Side-chain substitutions in a nanobody against a Gualtarvirus phage protein

The starting design is a nanobody (VHH) of 114 residues, modelled against a phage protein from Gualtarvirus, whose sequence here may be a single domain.

Target sequence: MYAYAVVYKDKDGYVEYVKNPDTDSYMLYDNNQTAQKAVSFIKEYYKNLLKPKVITKRRFFKKEIIYERIPDVLRNQYKNILNTITVKKVSIL

Starting nanobody: QVQLVESGGGLVQAEGSLRLSCLVSGDISRPAELGWYRQAPGKQREFVARIILVLGPEYADSVRGRFTISKDNSKKTLYLQMGSLQPEDTAVYYCRLQSGRIYWGQGTQVTVSS

A model of the two together, with the target as the first chain:
């Protein structure tokens, strides 16, 4: 019997299994299409995290646009999620 | 429409502890990033902590090891447990929710006396 798991690779190349944040249970699906939709959702979430965000926009009569800074370490982690998040077929009993 | 209400701020002595709460109300139809930001007088608003999908909790270096972010989905509440507080932690603390759009709370004042 097989399931379809959502996984990514950590910085060392090891496969990590993704958990559902609402249930704290692994994201396992009984069909590939549903698992692929979950992967696509996570990709959009991370693309949005990487978009510049305005923290401060206007000060006095001067426009001052300041963007949220993402440390390079975190930015690299997010890009790694985007590059490696995928569906893995796994055997279950 | 989403609304965020912070509470739990106040005056505390250095090395003290404080727990902030953020009640989330409204319709959230997709996963959201929930987090805490702060703004000290004369400074830019800065990241403190957040919970993101897949990677979980993230912290600014200045608070790592001292602050703990958590959430209770049944109560729709985000928490920030602040320990070992220092005067430089004095700021207005804001709850933020990002789900396509960014929502902010009104903020809660935290003042740490020496």
């Amino acid at each position: 019997m097989y399931a379809y798991a959502v996984v990514y690779k950590d910085k060392d190349g090891y496969v990590e299994y993704v958990k559902n944040p609402d249930t704290d249970s692994y994201m396992l699906y009984d069909n590939n299409q549903t698992a692929q939709k979950a992967v696509s959702f996570i990709k959009e979430y991370y693309k949005n995290l990487l978009k510049p965000k305005v923290i401060t926009k206007r000060r006095f009569f001067k426009k001052e646009i300041i963007y949220e800074r993402i440390p390079d370490v975190l930015r690299n982690q997010y890009k790694n999620i985007l590059n490696t998040i995928t569906v893995k077929k796994v055997s279950i009993l | 429409q989403v609304q965020l209400v912070e509470s739990g701020g106040g005056l505390v002595q250095a090395e003290g502890s404080l727990r902030l709460s953020c009640l989330v109300s409204g319709d959230i139809s997709r996963p959201a990033e929930l987090g805490w930001y702060r703004q000290a007088p004369g400074k830019q608003r800065e990241f403190v902590a957040r919970i993101i999908l897949v990677l979980g909790p993230e912290y600014a270096d200045s608070v790592r090891g001292r602050f703990t972010i958590s959430k209770d989905n049944s109560k729709k509440t985000l928490y920030l447990q602040m320990g070992s507080l220092q005067p430089e932690d004095t700021a207005v603390y804001y709850c933020r929710l990002q789900s396509g759009r960014i929502y902010w709370g009104q903020g809660t004042q935290v003042t740490v006396s020496s």

Numbering runs sequentially along each chain rather than by an antibody scheme. All structures are computed, and every verdict on binding is a prediction from a modelled interface, not a measurement.

The binder's CDR2 lies across a largely aromatic and aliphatic surface. Its I52, L53, V54 and L55 meet target residues including P21, F41, I42, Y45, Y46, Y78 and I81, while its R50 and E58 hydrogen-bond to target Y78. In CDR1, P31 rests on target F41. Binder R50 and R96 form salt bridges to target E68, and the framework and CDR3 also reach target K53, I55 and I66. Each round makes one substitution in the incumbent, the best design so far.

1. Is the L55→F variant likely to gain or lose affinity? It is likely to lose a great deal. In CDR2, L55 nestles against Y78 and I81 on a target helix, but with phenylalanine the complex cannot be modelled reliably. Both side chains are hydrophobic, so the trouble may be the size and shape of the rigid ring.

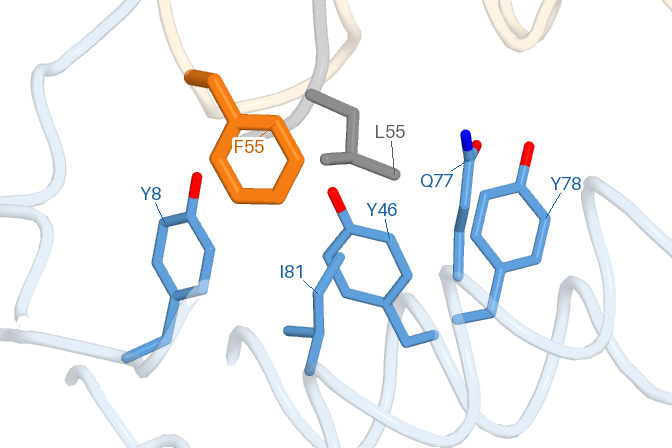
L55→F is shown near target Y8, Y46, Q77, Y78 and I81, with the old side chain gray, the new one orange and target residues blue. Dashes in these pictures mark polar contacts in a single prediction; a bond that most other predictions lack is treated as absent in the text.

2. How would you characterise the outcome of A32→T? Predicted binding is essentially unchanged. Alanine and threonine at this CDR1 position both just graze target Y45, so the added methyl and hydroxyl seem to find little to do. Binder L55 picks up a contact with target Y46, but the starting design remains the incumbent.

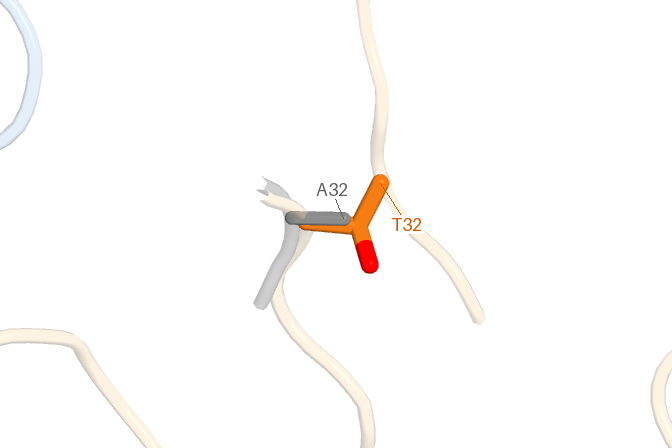
A32→T is shown in close-up, with no target residue near enough to be drawn.

3. Which is predicted to bind more tightly, the R50→N variant or the incumbent? The incumbent is. In CDR2, R50 makes a salt bridge with target E68 and a hydrogen bond to target Y78. Asparagine is shorter and uncharged, so it cannot supply the salt bridge and may not reach the tyrosine. The variant's placement is uncertain.

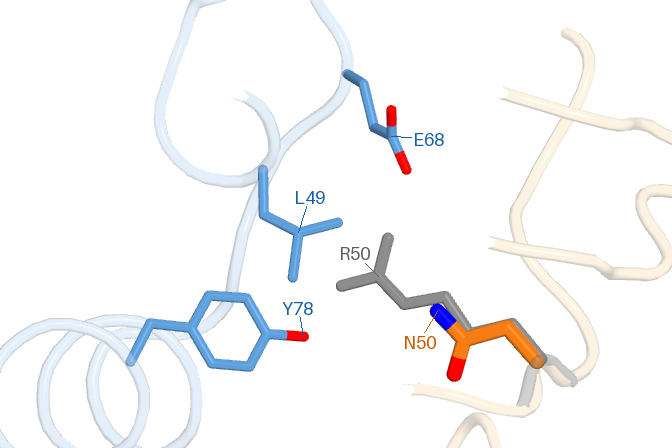
R50→N, with the variant laid onto the earlier design's pose, is shown near target L49, E68 and Y78.

4. Does I102→Y do anything to binding? Yes, it is predicted to weaken it greatly. I102, in CDR3, only brushes target K53, yet the tyrosine variant has no dependable docked arrangement. So slight a contact does not explain so large an effect.

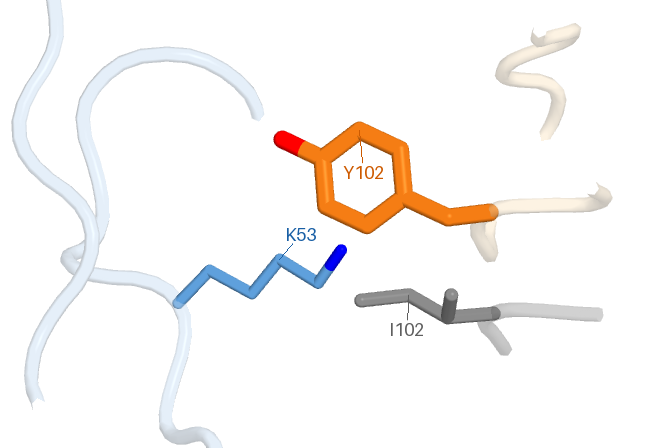
I102→Y is shown near target K53.

5. What is the consequence of Q98→L? Modelled binding is much reduced. Q98, also in CDR3, lies against target K53, and with leucine the binder's position becomes doubtful. A polar amide may be a better neighbour for lysine than a hydrocarbon is, although no hydrogen bond is seen between the two.

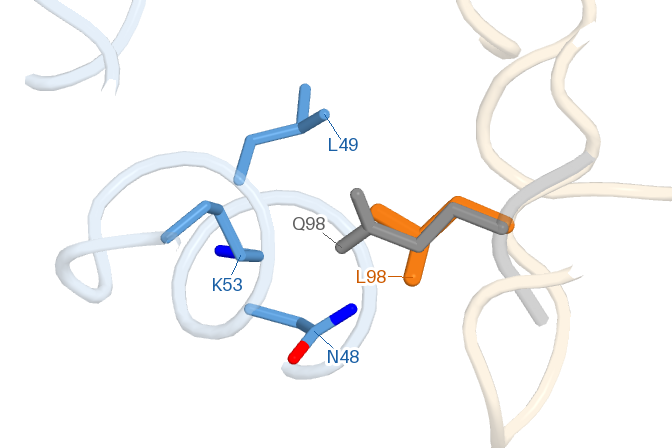
Q98→L, with the variant laid onto the earlier design's pose, is shown near target N48, L49 and K53.

6. Does L53→T damage binding? It does, and the predicted loss is severe. The side chain of CDR2's L53 sits among target P21, F41, I42 and Y45, and its backbone hydrogen-bonds to target Y45 and Y46. Threonine yields no trustworthy complex, plausibly because it brings a hydroxyl into a hydrophobic hollow.

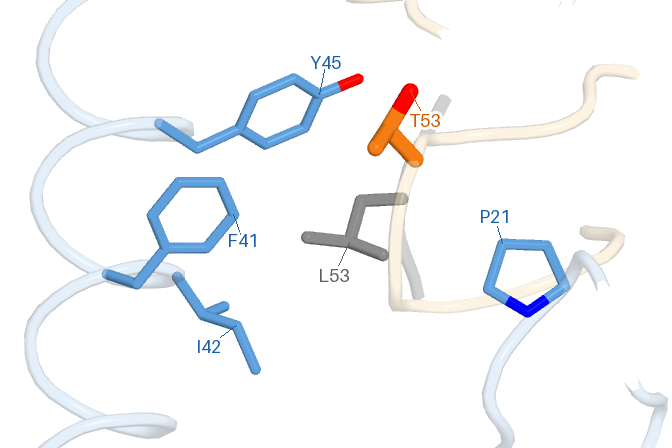
L53→T is shown near target P21, F41, I42 and Y45.

7. Should R96→Y raise or lower affinity? It is expected to lower it sharply. R96, in CDR3, pairs its positive charge with target E68, and the tyrosine variant cannot be placed with confidence. Together with round 3, this suggests that the starting arrangement relies on the arginines around that glutamate.

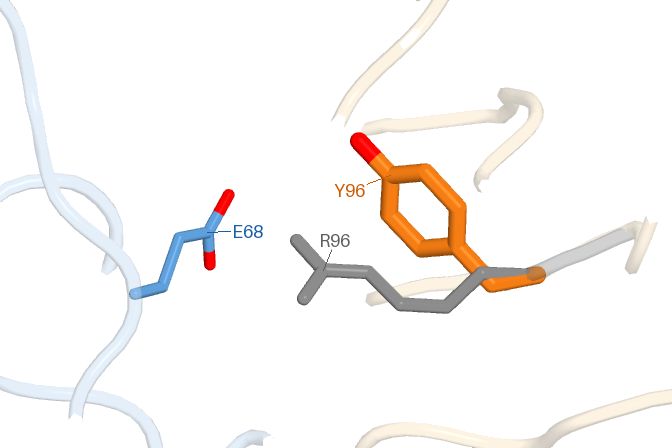
R96→Y, with the variant laid onto the earlier design's pose, is shown near target E68.

8. How is binding after I52→W best described? It is heavily impaired in the prediction. I52, in CDR2, fits against target Y45, L49 and Y78, whereas tryptophan leaves the docking unresolved. The large indole probably needs more room than these residues allow.

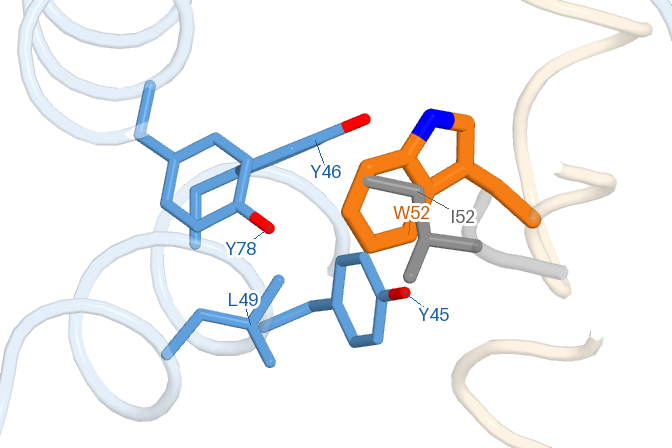
I52→W is shown near target Y45, Y46, L49 and Y78.

9. Between the E58→P variant and the incumbent, which should hold the target more tightly? The incumbent, by a wide predicted margin. E58, in CDR2, both hydrogen-bonds to target Y78 and leans against it. Proline's side chain cannot make that bond, and its ring may also distort the backbone. No reliable complex emerges.

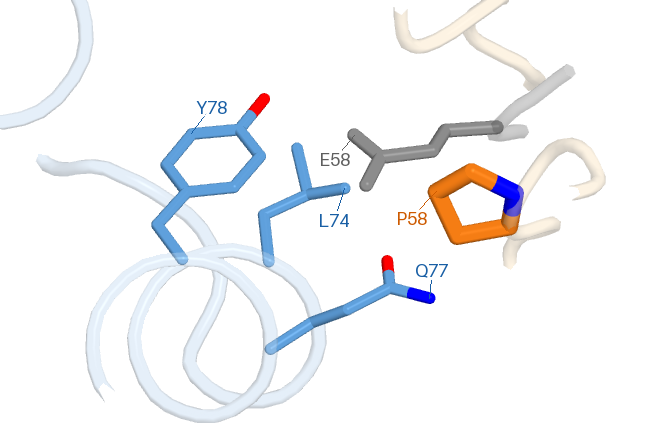
E58→P is shown near target L74, Q77 and Y78.

10. Does L55→D make any difference? Yes, computed binding is far weaker. Aspartate puts a charge where leucine meets target Y78 and I81, and the fit becomes uncertain. Burying a carboxylate is costly, so this result and round 1 together suggest that the site prefers a nonpolar side chain of moderate size.

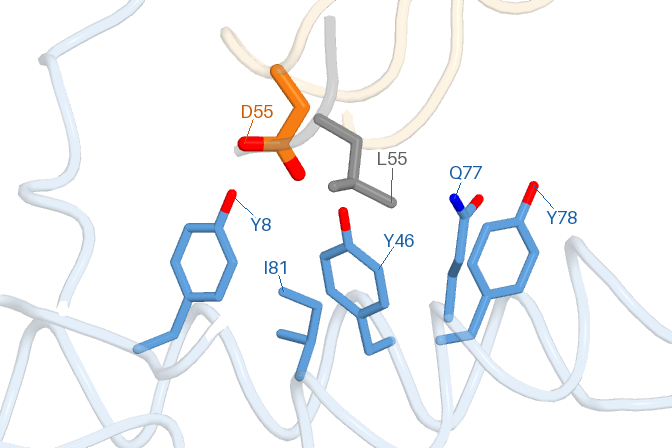
L55→D, with the variant laid onto the earlier design's pose, is shown near target Y8, Y46, Q77, Y78 and I81.

11. How would you sum up the effect of R30→F? Predicted binding is greatly enhanced. In CDR1, R30 scarcely reaches target F41, but F30 settles among target N20, P21, M27 and F41, with a backbone hydrogen bond to target D22. An aromatic ring probably suits this largely nonpolar patch better than a flexible, charged chain. The binder also shifts: its A32 now meets target F41 and Y45, and its E33 hydrogen-bonds to Y45. Meanwhile, binder P31 leaves target F41, and binder I52 leaves target L49 and Y78. This variant becomes the incumbent.

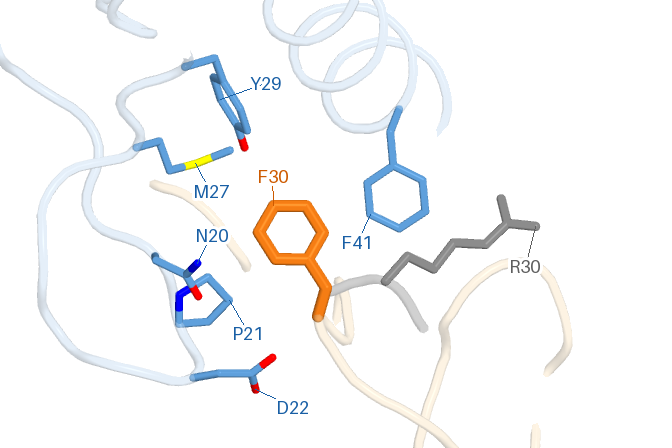
R30→F, with the old binder laid onto the new pose, is shown near target N20, P21, D22, M27, Y29 and F41.

12. Does A32→L harm binding? It doesn't; modelled binding improves. A32 touches target F41 and Y45, while the longer leucine lies against target I42 and Y45, apparently covering the hydrophobic helix face more fully. Binder F30 also gains target I42, binder L53 gains target M27, and framework K71 forms a salt bridge with target D22. The incumbent now carries F30 and L32.

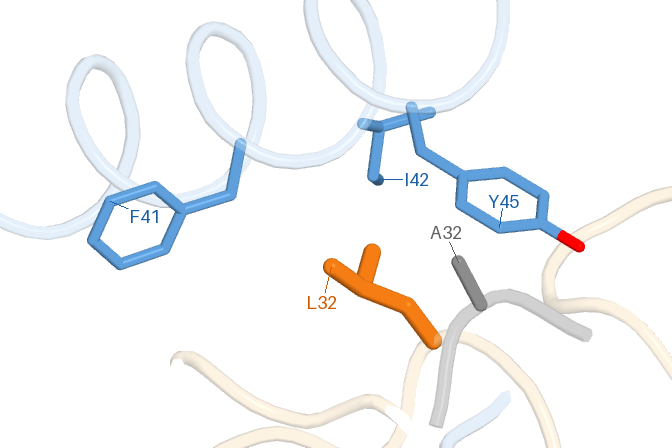
A32→L is shown near target F41, I42 and Y45.

13. Is L32→H likely to gain or lose affinity? A large loss is likely. Histidine gives up leucine's contacts with target I42 and Y45, and instead touches and hydrogen-bonds to target D22. Binder F30 also loses target A38, F41 and I42. The new polar bond, even with a few contacts gained elsewhere, seems a poor exchange for CDR1's hydrophobic hold on the helix.

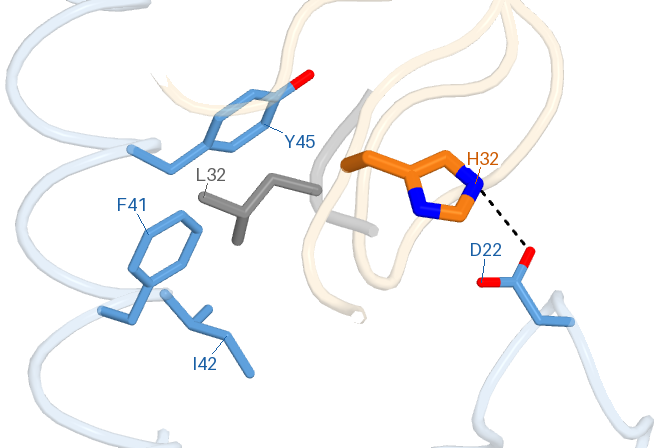
L32→H is shown near target D22, F41, I42 and Y45.

14. How would you characterise I52→L? Computed binding stays about the same. Both isomers rest against target Y45 and Y46, so branching seems to matter little at this size. Binder P31 gains a contact with target N20 and binder K76 a salt bridge with target D22, without clear benefit. The incumbent keeps I52.

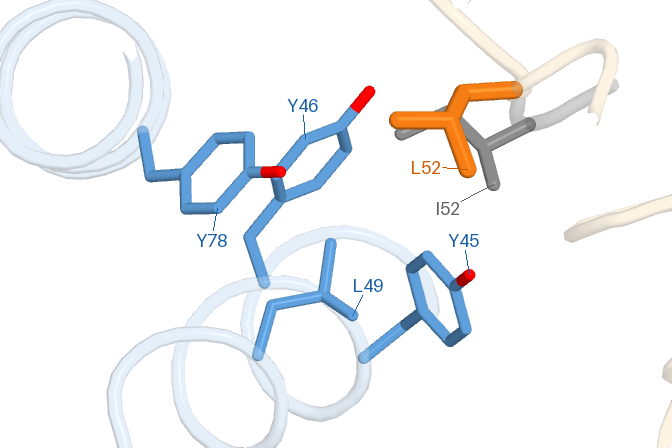
I52→L is shown near target Y45, Y46, L49 and Y78.

15. Which is expected to bind more tightly, the L53→V variant or the incumbent? The variant is. Valine keeps the contacts with target P21 and I42 and the backbone hydrogen bond to target Y46, but gives up target M27. Binder F30 moves from target M27 and I42 to Y29, T34 and K37, while binder L55 loses a backbone hydrogen bond to target Y46. The compact side chain may let the loops seat better. Threonine has a similar shape but fared badly in round 6, which points to a need for nonpolar character, although that test used the earlier arrangement. V53 joins F30 and L32 in the incumbent.

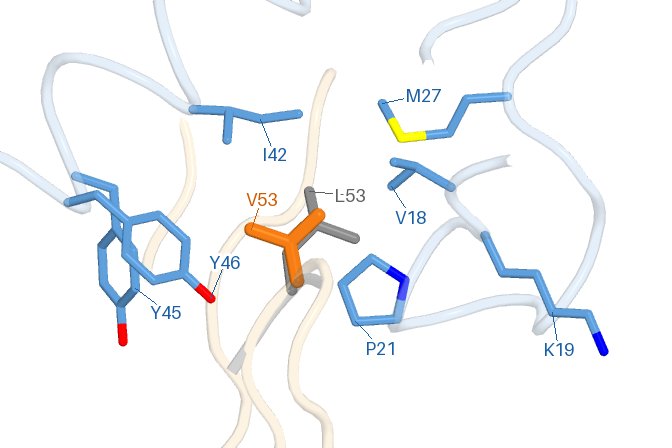
L53→V is shown near target V18, K19, P21, M27, I42, Y45 and Y46.

16. Does V53→P affect binding at all? Yes, it is predicted to weaken it. Proline retains valine's contacts with target P21, I42 and Y46, but the surroundings change. Binder V54 loses target Y46, and framework N73 loses its hydrogen bond to the backbone of target T23. Binder I51 and L55 gain target P21 and Q77 respectively, evidently without compensating. Proline's restricted backbone may bend CDR2 unfavourably.

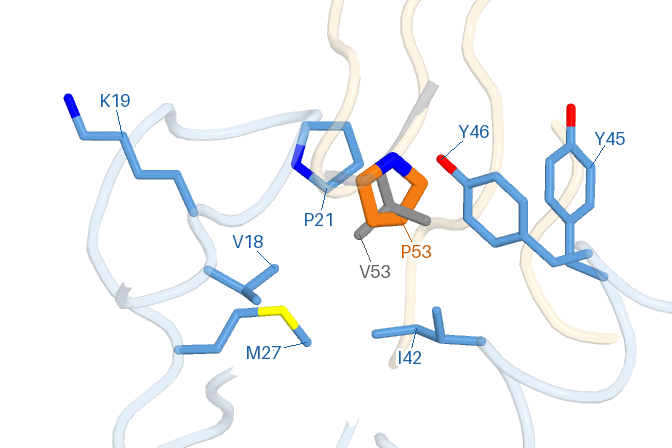
V53→P is shown near target V18, K19, P21, M27, I42, Y45 and Y46.

17. What follows from E33→F? Predicted binding is greatly reduced. E33, in CDR1, lies alongside target Y45 and hydrogen-bonds to it, whereas the phenylalanine variant gives no convincing model of the complex. The ring cannot replace that bond and may also crowd the tyrosine.

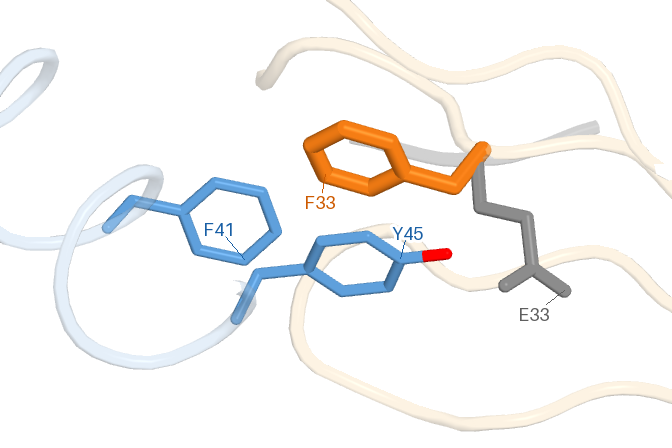
E33→F is shown near target F41 and Y45.

18. Does V53→Y damage binding? It does; computed binding suffers badly. Tyrosine keeps valine's contacts, reaches target M27 and hydrogen-bonds to target N20, while binder R50 gains a hydrogen bond to target Y78. However, binder F30 leaves target Y29, T34 and K37 and returns to M27 and I42. F30 touches those same residues in the L53 design, so this shift is unlikely to be the whole explanation. The bulky ring probably overfills the site despite its extra contacts.

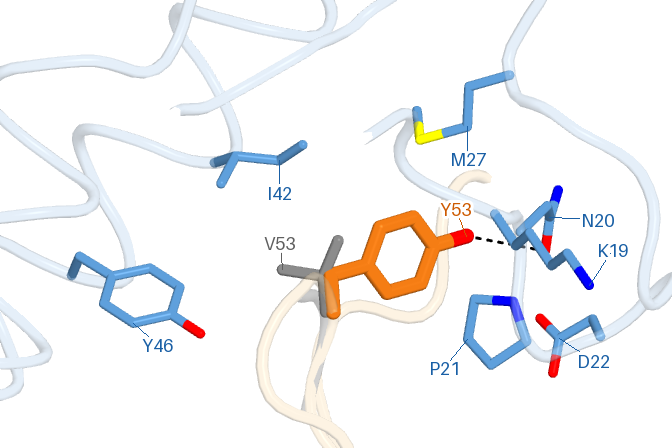
V53→Y is shown near target K19, N20, P21, D22, M27, I42 and Y46.

The best design overall comes from round 15 and carries R30→F, A32→L and L53→V. Its interface is modelled with confidence, and it is predicted to bind far better than the start.

Final nanobody: QVQLVESGGGLVQAEGSLRLSCLVSGDISFPLELGWYRQAPGKQREFVARIIVVLGPEYADSVRGRFTISKDNSKKTLYLQMGSLQPEDTAVYYCRLQSGRIYWGQGTQVTVSS

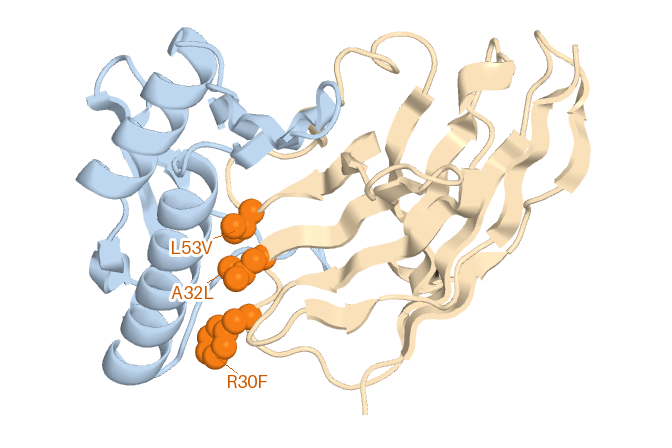
The final complex is shown with the target pale blue, the binder pale orange and the side chains that differ from the start as orange spheres.

The predictions favour a binder that covers the target's hydrophobic helix face with CDR1 and CDR2. They favour phenylalanine at binder position 30, against target Y29, T34, K37, A38 and F41, and leucine at 32, against target F41, I42 and Y45. In CDR2 they favour isoleucine or leucine at 52, beside target Y45 and Y46, and a compact valine at 53, between target P21 and I42. Binder V54 and L55 extend this aliphatic surface over target Y8, V18, Y46, Y78 and I81.

Polar contacts complete the modelled interface. Binder E33 and E58 hydrogen-bond to target Y45 and Y78 respectively, while framework K71 and N73 engage the target loop at D22 and T23. The salt bridges to target E68 are absent from the final model, and binder Q98 now meets target Y45. Substitutions at binder positions 50, 96, 98 and 102 were unfavourable, but were tested only in the starting arrangement.

The predictions argue against large rings at binder positions 33, 52, 53 and 55, and against proline at 53 or 58. They also disfavour histidine at 32, threonine at 53 and aspartate at 55, where nonpolar side chains of the right size fare better.